Substitutions in a nanobody directed at ClpS

The starting design is a 115-residue nanobody modelled against a largely helical face of ClpS, the bacterial adapter protein of the ATP-dependent Clp protease. All structures and binding effects described here are computed, not measured.

Target: MAVLLHNDDYTTMEFVIEVLIRFFKRTPEESVKIMLSVHERGSGVAGVYPAEIAETKVSQVMDYAKASGFPLRATTEPA

Starting design: QVQLQESGGGLVQAGGSLRLSCAASGSISSSDALTWYRQAPGKQREWVATMINIGNIYYASSVEGRFTLSRDNAKNTVYLQMNSLKPEDTAVYYCNLMRRRWSYWGQGTQVTVSS

A model of the two together, with the target as the first chain:
């Protein structure tokens, strides 16, 4: 299962990078590349996991974004 | 619409330095992402460095410690200082400005590093 992050007009680029590092264990280099893809293409793959783990990652990201005041959305799709 | 023009490329011997410039046709916003890419013949375009805002600058591991990204807001210009150049740095270098979802690209400037 792939976890996708979706672009919106209010979530900052810095927050997307933080999420990728904190919850998806991406390096800073990987995080910048994924963040640029999210902004250019509307969405980007944050990571690929077994279905149960992917669902947990989505819940963690959306709770963290809500608590931080951002409307960032995450979803899963078959990889 | 933002137009970008790269300059400062050329031929340099290994170990040398070049400074690339990317002039924007208008003001660069603090929310713009400023990126340099490069593409060598027969290779995929490679990410080099990105500035998200003042103080948040990221480099590819292949150039970290040798390249420095900066900007001059008064001149609406982004710079890539390239030191300790290697033949592997030979490529066309492209400047990119991302504003929200919109990407603006320059035409590229050729950098050739001879051994």

Numbering is sequential along each chain, not by an antibody scheme. In CDR1, A33 rests on target M13. In CDR2, I52 packs against target M13, E14, I17 and M35, N53 hydrogen-bonds to E14, T50 meets V32, and Y58 covers I17, P28 and V32. Framework W47 lies on target E29, V32 and K33, and S61 forms a backbone hydrogen bond with E29. In CDR3, M98 contacts target L36, H39 and E40. Substitutions are always in the nanobody, and each round is compared with the working design, the best so far.

Round 1 makes M98Q, replacing the methionine against target L36, H39 and E40. The variant's predicted affinity increases, and it becomes the working design. Q98 packs only on H39, so added contact does not explain the gain. A polar amide of similar length may better suit a site bordered by histidine and glutamate.

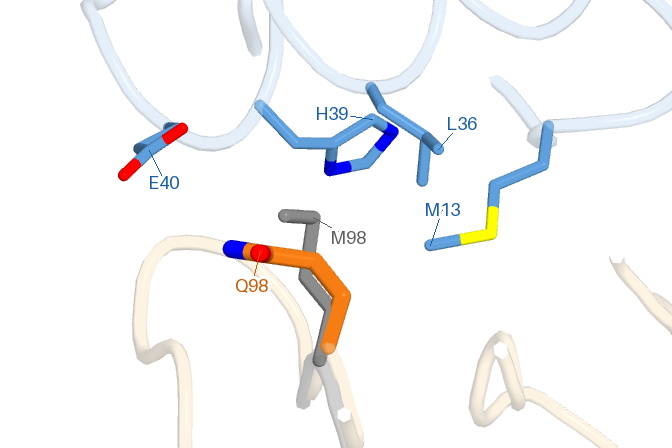
M98Q beside target M13, L36, H39 and E40, with the old side chain gray, the new one orange and target residues blue. In every panel, a dashed line is a polar contact in that particular model; the text follows the consensus of the predictions, so the two can differ.

Round 2 makes S31L+Y58P+Q98N. S31 grazes target M13, Y58 covers I17, P28 and V32, and Q98 meets H39. The variant looks like a far worse binder in the model, with no reliable placement on the target. Losing the aromatic ring and shortening the amide are both plausible causes.

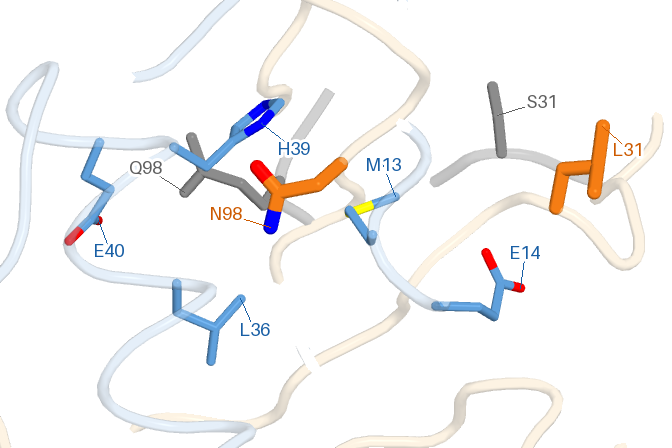
Q98N and S31L near target M13, E14, L36, H39 and E40.

Round 3 makes N56T+Y58T+R100N+S103D. Besides the Y58 contacts, this involves the backbone hydrogen bond from R100 to target H39 and light touches of N56 on E14 and S103 on E40. The predicted effect on binding is a large reduction, and the complex is poorly defined. Threonine probably cannot cover the tyrosine's patch, and the added negative charge may also count against an acidic surface.

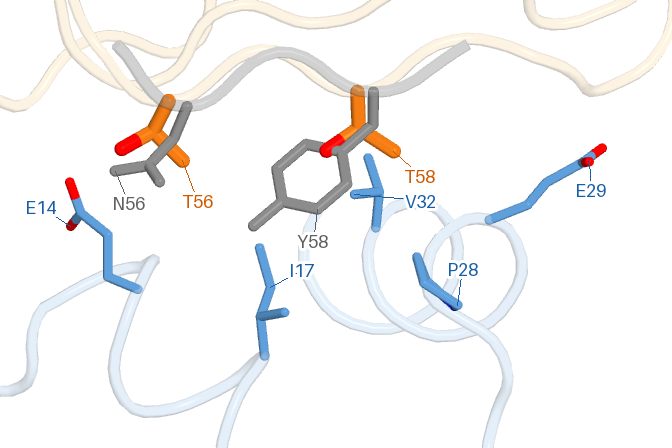
Y58T and N56T near target E14, I17, P28 and V32.

Round 4 makes R100K alone, at the residue with a backbone hydrogen bond to target H39. In the model, this seems to leave complex formation essentially unaffected, and it is not kept. K100 only brushes D9 and H39, suggesting that either long, basic side chain serves here.

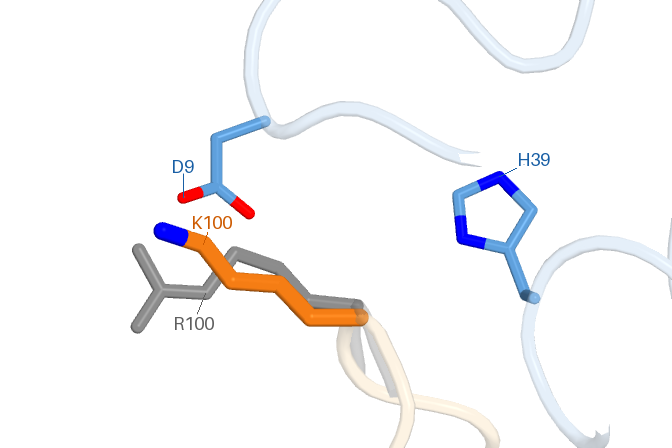
R100K beside target D9 and H39.

Round 5 makes A33F+T50V+I52H. A33 contacts target M13, T50 contacts V32, and I52 contacts M13, E14 and I17. Predicted affinity decreases sharply, and no dependable binding geometry emerges. Two new rings may crowd M13, with histidine also bringing polarity to a mostly hydrophobic spot.

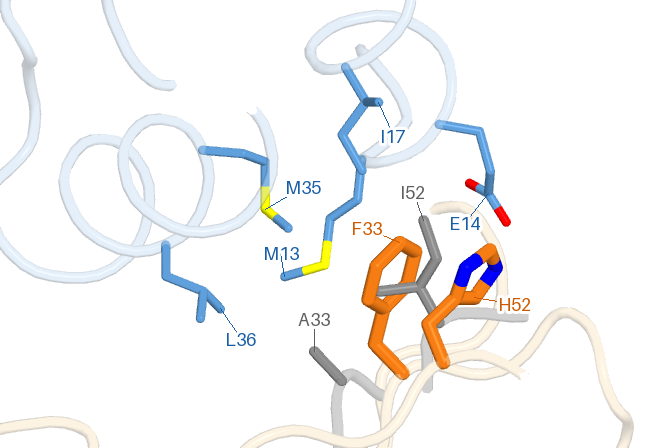
A33F and I52H near target M13, E14, I17 and M35.

Round 6 makes T35N+I52Y+Q98R+R101K. I52 and Q98 sit against the target's M13 region and H39, respectively, while T35 skims L36 and R101 skims H39 and E40. The variant is predicted to be a much worse binder, and its position is uncertain. Tyrosine and arginine may be too large for their sites, though neither is tested alone.

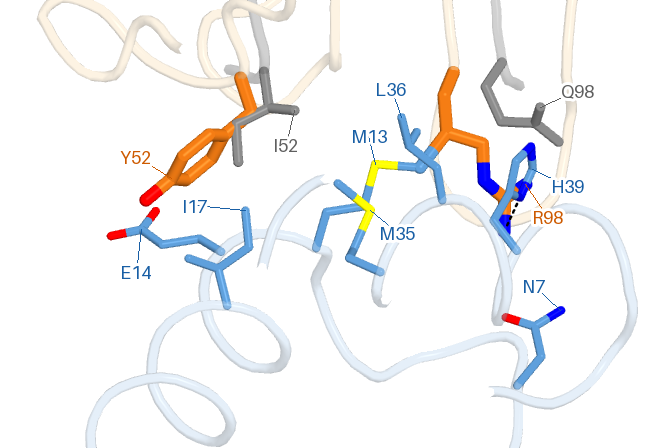
I52Y and Q98R near target M13, I17, M35, L36 and H39.

Round 7 makes I52L+Y59V+R100K+R101S. I52 packs on target M13, E14 and I17, R100 bonds to H39 through the backbone, and Y59 and R101 lie loosely by E29 and by H39 and E40, respectively. The computed effect on binding is an improvement, and all four substitutions are carried forward. L52 keeps M13 and E14, V59 has no persistent contact, K100 and S101 touch only lightly, and Q98 now reaches M13. Leucine's different branching may let the loops settle around M13, but the credit cannot be assigned. R100K alone was neutral.

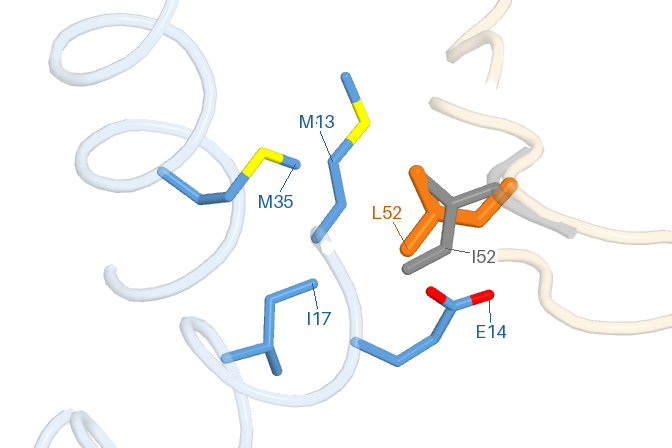
I52L beside target M13, E14, I17 and M35.

Round 8 makes Y58D, replacing the ring over target I17, P28 and V32. This is predicted to strongly disfavor complex formation, and the nanobody finds no clear position. As a single substitution, it shows the site's sensitivity directly. A short, charged side chain probably cannot replace broad hydrophobic packing, and it also lies near target E29.

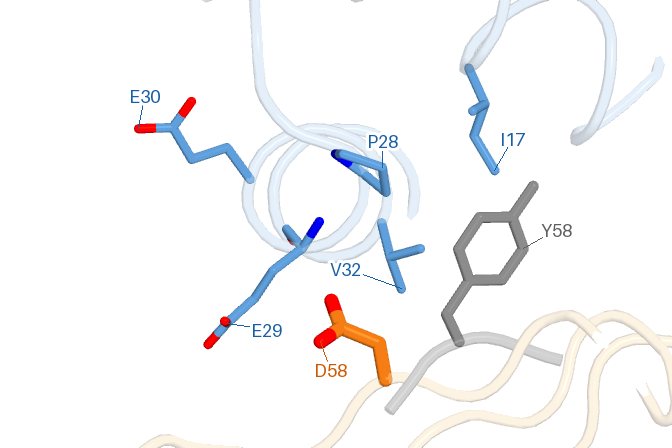
Y58D beside target I17, P28, E29, E30 and V32.

Round 9 makes S31D+Q98E+S101R. S31 grazes target M13, Q98 packs on M13, H39 and E40, and S101 lies lightly against N7, H39 and E40. Predicted affinity decreases greatly. D31 still only grazes M13, R101 forms a salt bridge with D9, and K100 gains a backbone hydrogen bond to H39. E98, however, puts a negative charge beside target E40, and that repulsion probably outweighs the new bonds.

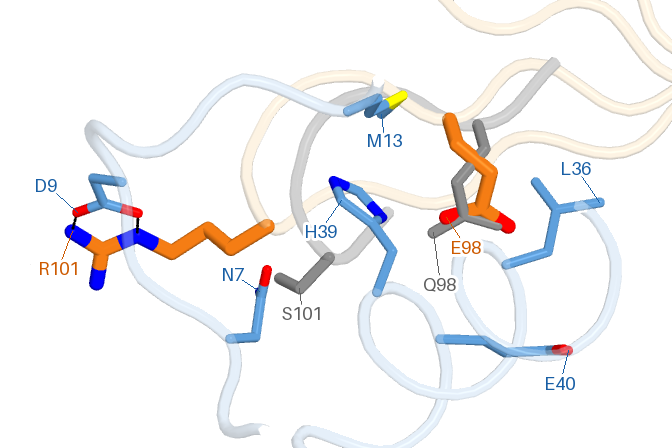
Q98E and S101R near target D9, M13, H39 and E40.

Round 10 makes L52G+N53F+Q98R+S103R. L52 packs on target M13 and E14, N53 hydrogen-bonds to E14, Q98 spans M13, H39 and E40, and S103 brushes E40. The variant looks like a far poorer binder in the model and cannot be placed with confidence. Added positive charge near E40 apparently does not offset the disruption, which includes removing the leucine side chain.

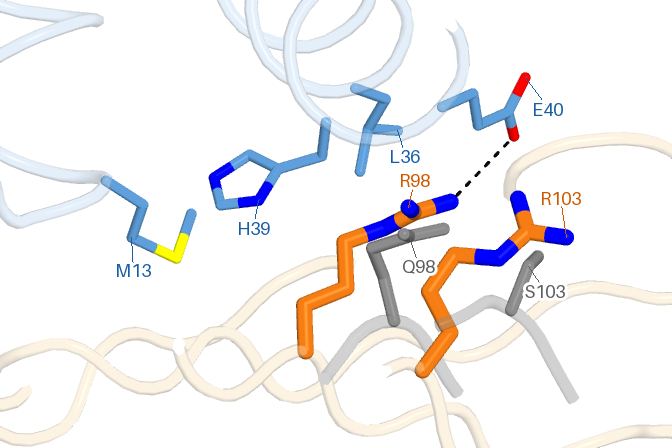
Q98R and S103R near target M13, L36, H39 and E40.

Round 11 makes D32Y+L52K+Q98G+K100W. L52 and Q98 both pack on target M13, which D32 grazes, and K100 lies loosely by D9 and H39. The predicted effect is a large reduction in binding, with no trustworthy arrangement of the complex. A charge at 52 and an absent side chain at 98 could each spoil the packing around M13.

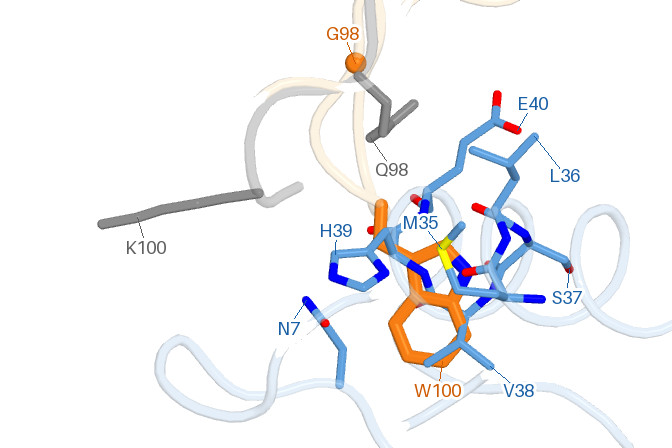
K100W and Q98G near target N7, L36, H39 and E40, with the variant laid onto the earlier design's pose.

Round 12 makes S29R, at a CDR1 residue with no lasting target contact. The model suggests that complex formation is about unchanged, and the substitution is not kept. R29 also stays clear of the target, probably too distant for its charge to matter.

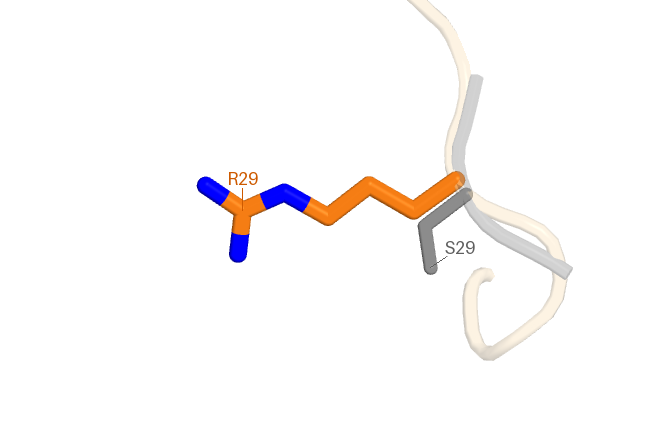
S29R, with no target residue close enough to be drawn.

Round 13 makes S31D+N53S+N56S. S31 grazes target M13, N53 hydrogen-bonds to E14, and N56 brushes E14. Predicted affinity increases, and this becomes the working design. D31 packs on T12 and M13 and hydrogen-bonds to the M13 backbone, as suits a carboxylate near the start of a helix, where backbone NH groups are exposed. S53 lets go of E14 and S56 takes over the hydrogen bond, while I54 gains packing on E14 and K100 on D9. D31 made no such bond in round 9, so its fit seems to depend on the other residues present.

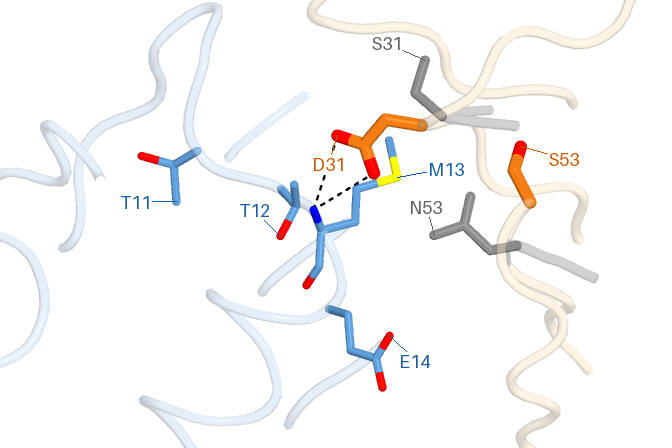
S31D and N53S near target T11, T12, M13 and E14.

Round 14 makes D31L+T35S+Y58D. D31 holds target T12 and M13, T35 skims L36, and Y58 covers I17, P28 and V32. The variant is predicted to be a far worse binder, and its placement is unresolved. Leucine cannot supply the aspartate's hydrogen bond, but Y58D, already damaging alone, could account for the result.

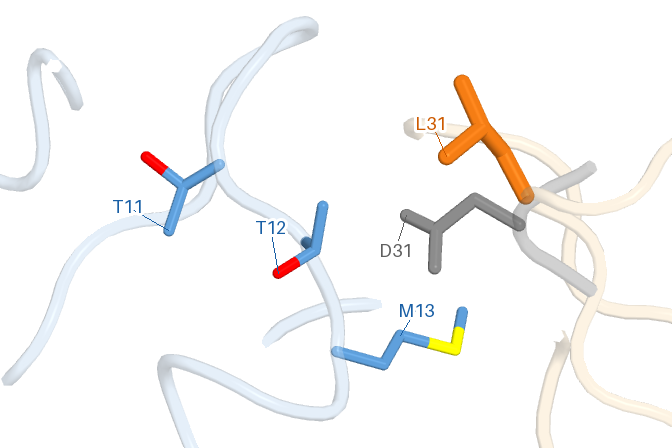
D31L beside target T11, T12 and M13.

Round 15 makes D31I+L52V+S56G+K100V. D31, S56 and K100 take part in hydrogen bonds with target M13, E14 and H39, respectively, and L52 packs on M13 and E14. The computed effect is a large reduction in binding, without a well-defined complex. Removing the polar groups at 31 and 56 while shortening 52 and 100 probably loosens all three loops.

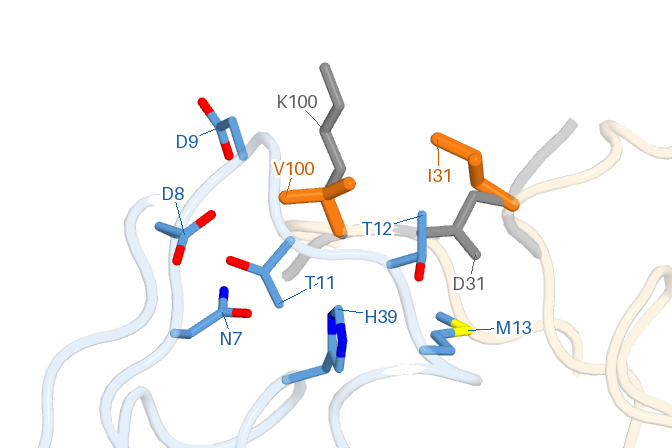
K100V and D31I near target D9, T12, M13 and H39, with the variant laid onto the earlier design's pose.

Round 16 makes Q98N, where the glutamine now contacts target M13, L36, H39 and E40. This is predicted to disfavor complex formation strongly. N98, one methylene shorter, retains only H39. Nanobody Y37 gains a hydrogen bond to E40, but D31 loses its hold on T12 and M13. The glutamine's reach appears to help seat CDR1 as well as CDR3.

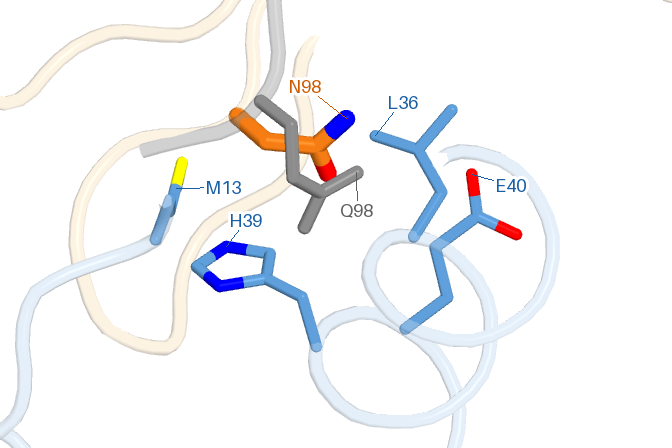
Q98N beside target M13, L36, H39 and E40.

Round 17 makes I54P+V59Y+K100R+S101R. I54 packs on target E14, K100 packs on D9 and bonds to H39, and V59 and S101 have only marginal contacts. Predicted affinity decreases. P54 leaves E14, the three restored residues touch only lightly, and D31 loses T12 and M13, although L52 gains M35. Proline may reshape CDR2, but its effect cannot be separated from the reversions.

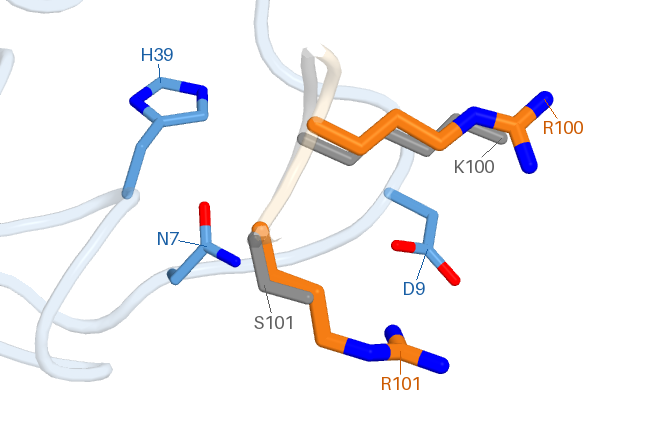
K100R and S101R near target N7, D9 and H39.

Round 18 makes D31E+D32E+S56N+S101T. D31 and S56 hydrogen-bond to target M13 and E14, respectively, while D32 grazes M13 and S101 grazes N7, H39 and E40. The variant looks like a much worse binder in the model. E31 and N56 form neither hydrogen bond, E32 and T101 remain marginal, Q98 loses M13, and K100 loses its packing on D9. The bonds at 31 and 56 seem to depend on side-chain length as well as polarity.

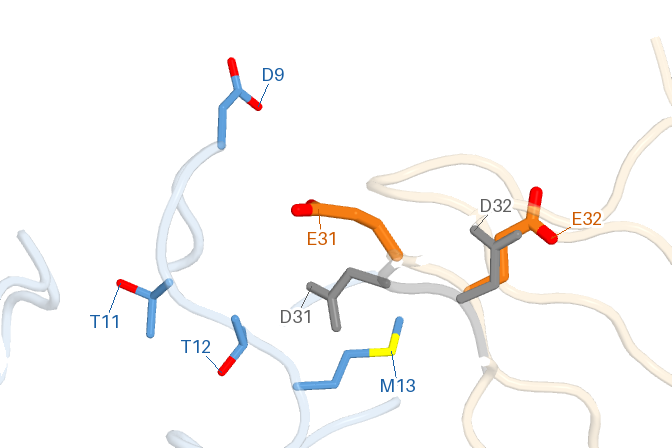
D31E and D32E near target D9, T11, T12 and M13.

The best design overall is that of round 13, which differs from the start by S31D+I52L+N53S+N56S+Y59V+M98Q+R100K+R101S. It is predicted to bind far better than the starting design, and its interface is modelled with confidence.

Final design: QVQLQESGGGLVQAGGSLRLSCAASGSISSDDALTWYRQAPGKQREWVATMLSIGSIYVASSVEGRFTLSRDNAKNTVYLQMNSLKPEDTAVYYCNLQRKSWSYWGQGTQVTVSS

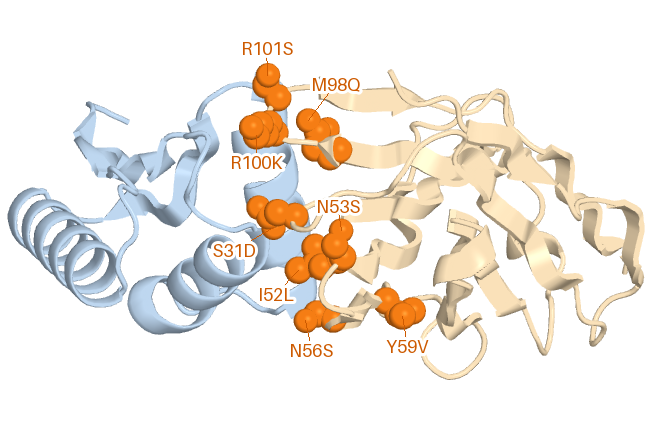
The final complex, with the target pale blue, the nanobody pale orange and side chains that differ from the start as orange spheres.

The predictions favor a binder that covers the target's hydrophobic patch at I17, P28 and V32 with tyrosine at 58, flanked by W47 and T50, and surrounds target M13 with a small A33, an aliphatic L52 and Q98. Position 98 does best with a neutral amide long enough to reach M13, L36, H39 and E40. The preferences at 58 and 98 are the best supported, since both were tested by single substitutions. At the polar edge, the predictions favor aspartate at 31 for the target's M13 backbone, serine at 56 and isoleucine at 54 for E14, and a long, basic residue at 100 near D9 and H39, though these rest mainly on combined substitutions. They disfavor replacing Y58 with small or acidic residues, shortening Q98 or making it acidic beside target E40, and, less certainly, placing rings or charges at 52. Even changes that preserve the chemistry can be costly in the model when they alter a side chain's reach.